Client: The target is ribonuclease Z from Gillisia: MKITRKEEFIVLKDNKNNLVDFAERITENYSDYRNDNVIVDLLNYENFDIKDALLFLEISNIHRAEKKSFVIVNSNISIDVIPDELIVVPSLLEAGDIIKMEDLERELGF

The starting nanobody, numbered sequentially, is: DVQLVESGGGLVQPGGSLRLSCAASESIFRGNFMAWYRQGPGEQRELVAVISTAGYTLYADSVKGRFTISRDNAKNMVYLLMSNLRPEDTAVYYCNRINTEPWGQGTQVTVSS

Consultant: Every structure and change in binding here is computed, not measured.

Client: Would the binder mutations F33→M and Y56→N be expected to raise or lower binding?

Consultant: Lower it sharply, most likely. Originally, F33 in CDR1 rests against target D97, K100, M101 and L104, while Y56 in CDR2 hydrogen-bonds to target E94 and touches D97 and I98. The variant has no reliable pose, so losing either ring could be responsible.

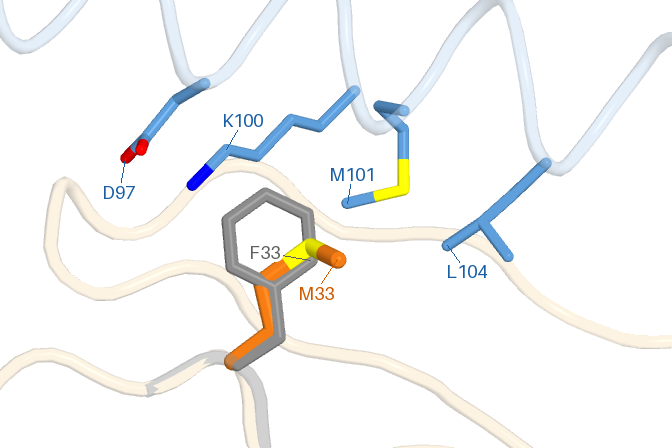
F33→M overlaid on the earlier pose, with the old side chain gray, the new orange, and target D97, K100, M101 and L104 blue. In every panel, a dashed line is a polar contact in that particular model; some don't hold up in repeat predictions, and the text doesn't count them.

Client: I need something at least as good as the current lead. Does A54→G with L58→F clear that bar?

Consultant: No, it is predicted to fall far short. In CDR2, the A54 backbone hydrogen-bonds to target D97, and L58 lies against target M101, E105 and F110. Glycine may loosen the loop, or phenylalanine may fit poorly, but no dependable pose emerges.

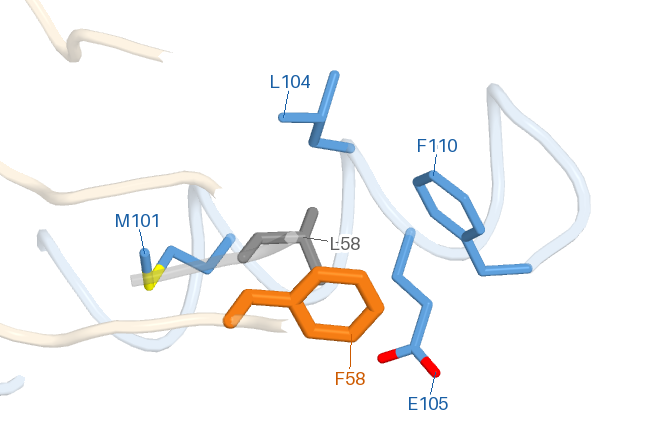
L58→F beside target M101, L104, E105 and F110.

Client: Does L58→F with Y59→W outperform the current lead?

Consultant: No, it is predicted to underperform badly. Binder Y59 only grazes target F110, whereas L58 is well engaged. Enlarging both neighbors might crowd this patch, though the variant's placement is uncertain.

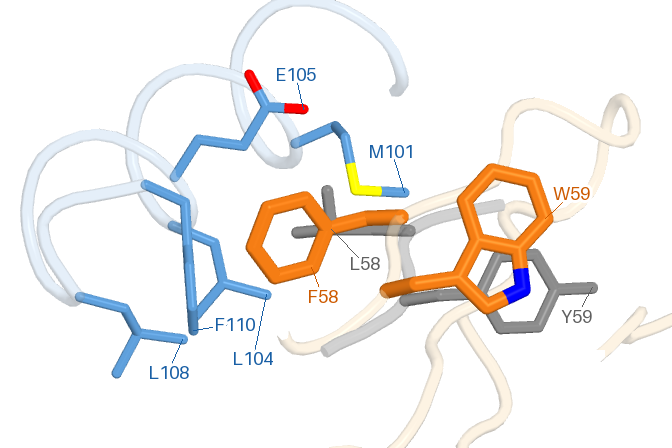
L58→F and Y59→W near target M101, E105 and F110.

Client: How do F33→Y and T53→Y change affinity?

Consultant: They probably lower it greatly. One adds a hydroxyl to a ring that meets the target helix; the other adds bulk where the binder's backbone bonds to target D97. Without a credible pose, neither can be singled out.

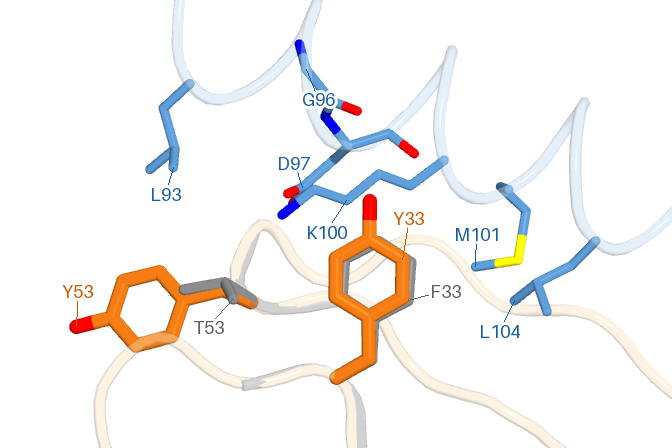
F33→Y and T53→Y overlaid on the earlier pose, near target D97, K100 and M101.

Client: Do A54→W and Y56→P weaken the binder's hold?

Consultant: Yes, the predicted hold is much reduced, with no convincing pose. Proline cannot supply tyrosine's hydrogen bond to target E94 and may distort CDR2. That leaves tryptophan's own effect unknown.

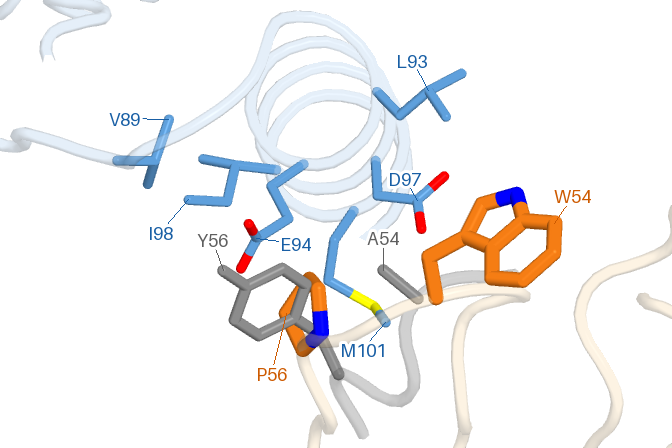
Y56→P and A54→W near target L93, E94, D97 and I98.

Client: What is the net effect of A54→F with the binder's I98→V?

Consultant: A predicted gain, so both carry forward. F54 keeps the backbone bond to target D97 and adds packing against L93, E94 and D97, although binder S52 and Y56 stop packing on D97. In CDR3, V98 touches target L104 as isoleucine did. The surface covered by the new ring plausibly explains the gain, but this step changes both together.

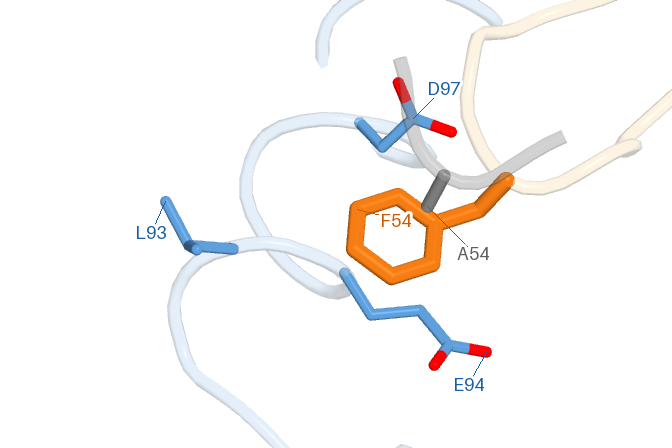
A54→F beside target L93, E94 and D97.

Client: Should F33→P with S52→H raise or lower binding?

Consultant: Lower it steeply, most likely. This removes the ring lying on target D97, K100 and M101, along with the serine hydroxyl that bonds to D97. No trustworthy pose remains to show which matters more.

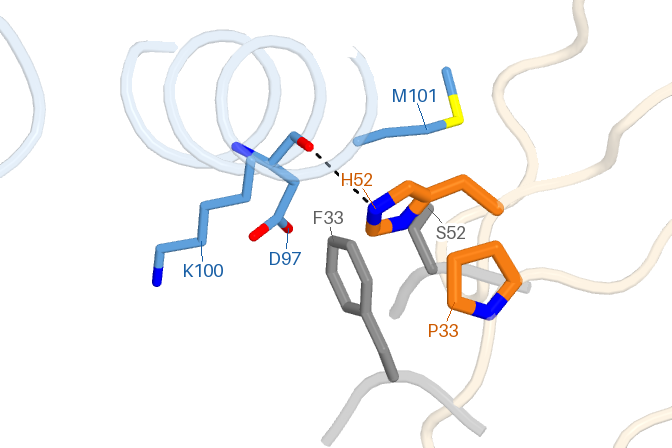
S52→H and F33→P near target D97, K100 and M101.

Client: Does Y56→R with T57→V at least match the current lead?

Consultant: No, it falls short in the predictions. Arginine might seem suited to acidic target E94, yet it loses tyrosine's bond and packing there, keeping only target I98. Binder F54 also loses its backbone bond to D97. Position 57 just brushes target M101 either way.

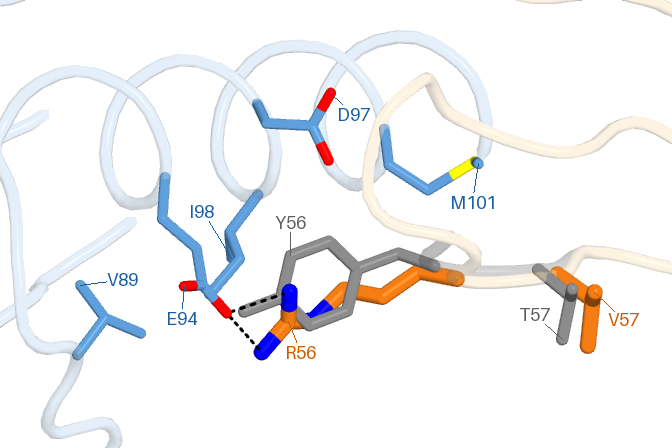
Y56→R and T57→V near target E94, D97, I98 and M101.

Client: Is it fair to say S52→N with Y59→D beats the current lead?

Consultant: No, its predicted binding is far weaker. N52 touches target M101 instead of bonding to D97. Binder T53 gains a bond to D97, but F54 loses its own, and position 59 still only skims target F110. Serine's small size may be what lets this loop settle around the aspartate.

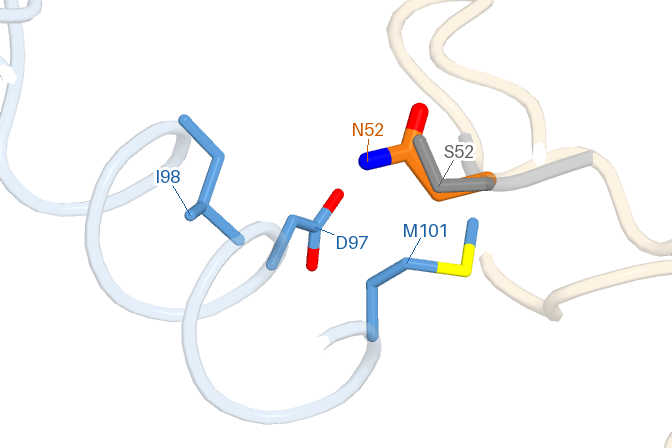
S52→N beside target D97, I98 and M101.

Client: What do T53→V and T100→G do to affinity?

Consultant: They probably raise it, and both join the current lead. T53 had only marginal contact with target D97; V53 makes a backbone hydrogen bond to it. Valine's side chain cannot hydrogen-bond, so it may help by positioning the loop. Binder position 100 in CDR3 has no lasting target contact before or after, though an indirect contribution remains possible.

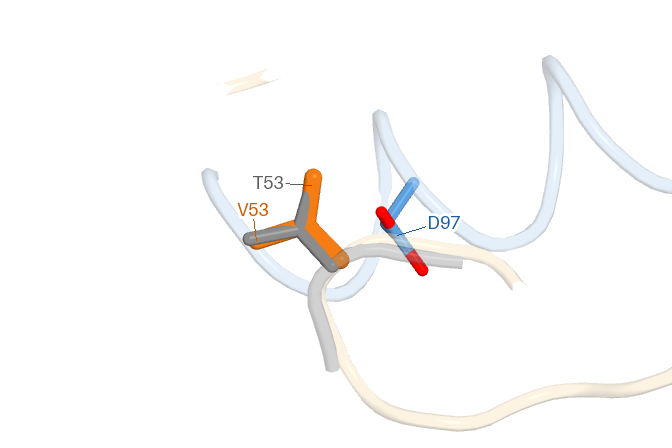
T53→V beside target D97.

Client: Do I51→M and Y56→I loosen the hold?

Consultant: Yes, the modelled hold is reduced. I56 preserves packing on target I98 and M101 but gives up both the bond and packing with E94. Binder position 51 hardly reaches M101 in either form, suggesting that a nonpolar side chain alone cannot replace the tyrosine.

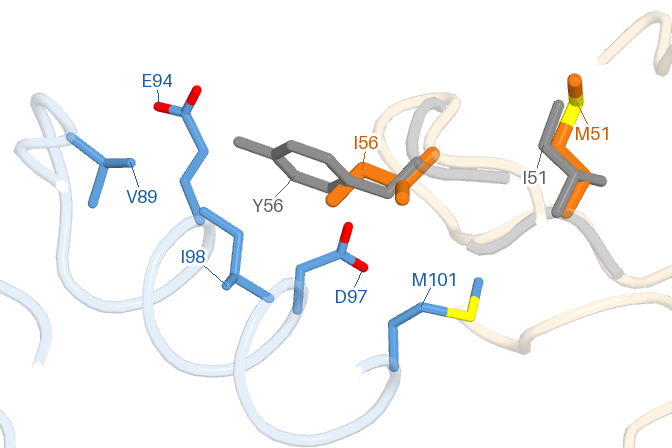
Y56→I and I51→M near target E94, I98 and M101.

Client: What is the net result of F33→Y with Y56→M?

Consultant: A large predicted loss, with no well-defined pose. Methionine lacks the hydroxyl for target E94, and tyrosine brings a polar group to the ring that meets target D97, K100 and M101. Both variants containing Y33 fare poorly, but each has another mutation.

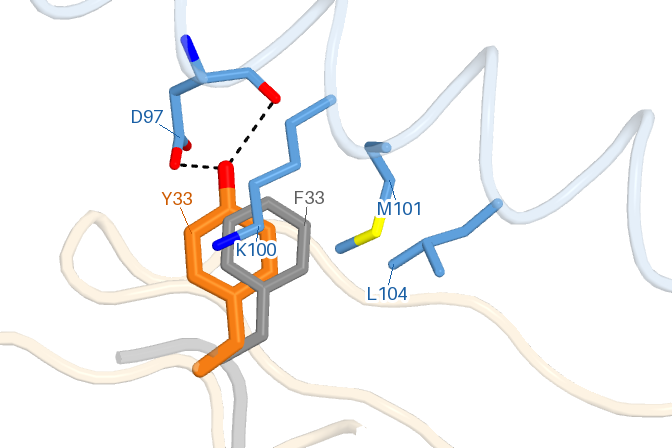
F33→Y near target D97, K100, M101 and L104.

Client: Would you expect T57→M with L58→F to raise or lower binding?

Consultant: Lower it, most likely. F58 still reaches target E105 and F110 but loses M101, which position 57 continues merely to graze. All three variants with F58 do worse, suggesting that a flat ring fits here less well than branched leucine.

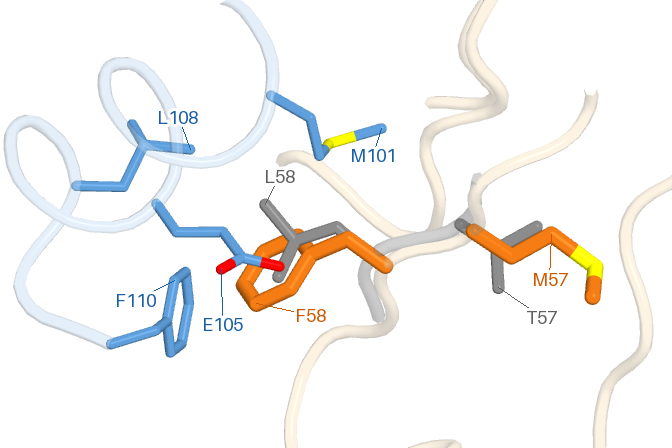
L58→F and T57→M near target M101, E105 and F110.

Client: Is L58→V with V98→Y at least as good as the current lead?

Consultant: Yes, it roughly matches it in the predictions, so the current lead stays. V58 retains target M101, E105 and F110, and binder Y98 still meets L104. A smaller branched residue seems acceptable at 58.

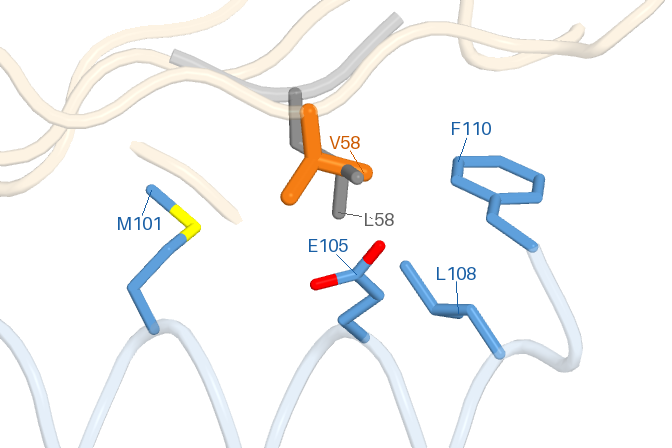
L58→V beside target M101, E105 and F110.

Client: Does F33→L with S52→E outperform the current lead?

Consultant: No, it is predicted to do far worse. L33 keeps only target K100, while E52 replaces a hydrogen bond with a negative charge beside target D97. Binder V53 and F54 lose their backbone bonds to D97, and V50 loses M101. New contacts from binder E52 to M101 and A60 to F110 apparently cannot offset the likely repulsion and lost packing.

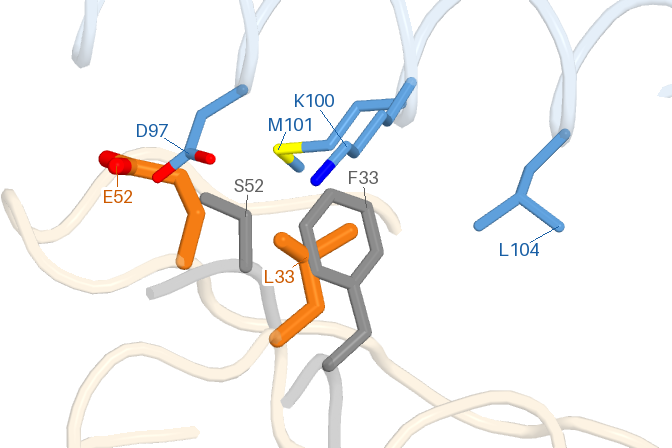
F33→L and S52→E near target D97, K100 and M101.

Client: How do T57→F and V98→Q affect affinity?

Consultant: They probably leave it about unchanged, and neither is kept. Even phenylalanine at 57 scarcely reaches target M101. Binder Q98 touches target L104 as valine did, and L58 picks up L104 without evident benefit.

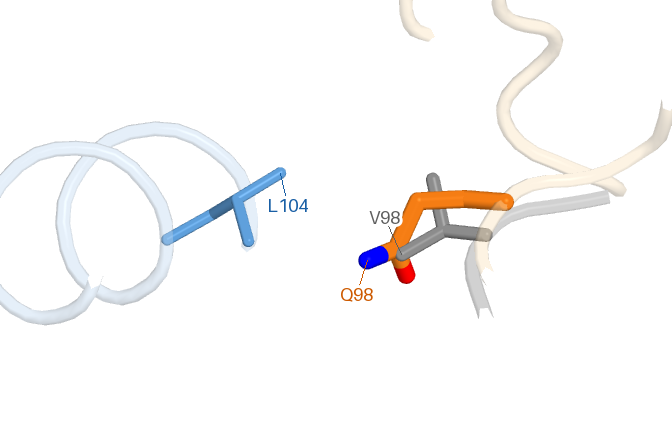
V98→Q beside target L104.

Client: Which design comes out best overall?

Consultant: The one carrying T53→V, A54→F, I98→V and T100→G. It has a confidently modelled interface and is predicted to bind far better than the start: DVQLVESGGGLVQPGGSLRLSCAASESIFRGNFMAWYRQGPGEQRELVAVISVFGYTLYADSVKGRFTISRDNAKNMVYLLMSNLRPEDTAVYYCNRVNGEPWGQGTQVTVSS

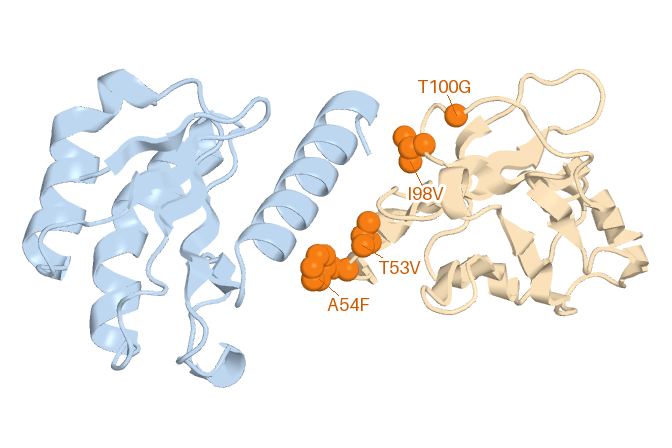
The final complex, with the target pale blue, the binder pale orange and the changed side chains as orange spheres.

Client: What does this target want from a binder?

Consultant: The predictions favor a CDR2 that surrounds target D97 with hydrogen bonds, from a small serine at 52 and the backbones of V53 and F54. They also favor three aromatic binder residues: F33 against target D97, K100 and M101; F54 against L93, E94 and D97; and Y56, which bonds to E94 while covering I98 and M101.

Binder position 58 suits leucine or valine, against target M101, E105 and F110. Binder V50 and framework L47 extend the nonpolar contact over target M101, L104, L108 and F110. Binder positions 57 and 98 appear more forgiving.

The predictions argue against larger or acidic residues at 52, phenylalanine at 58, and replacing F33 or Y56. Since the mutations all come in pairs, these single-position preferences remain inferences.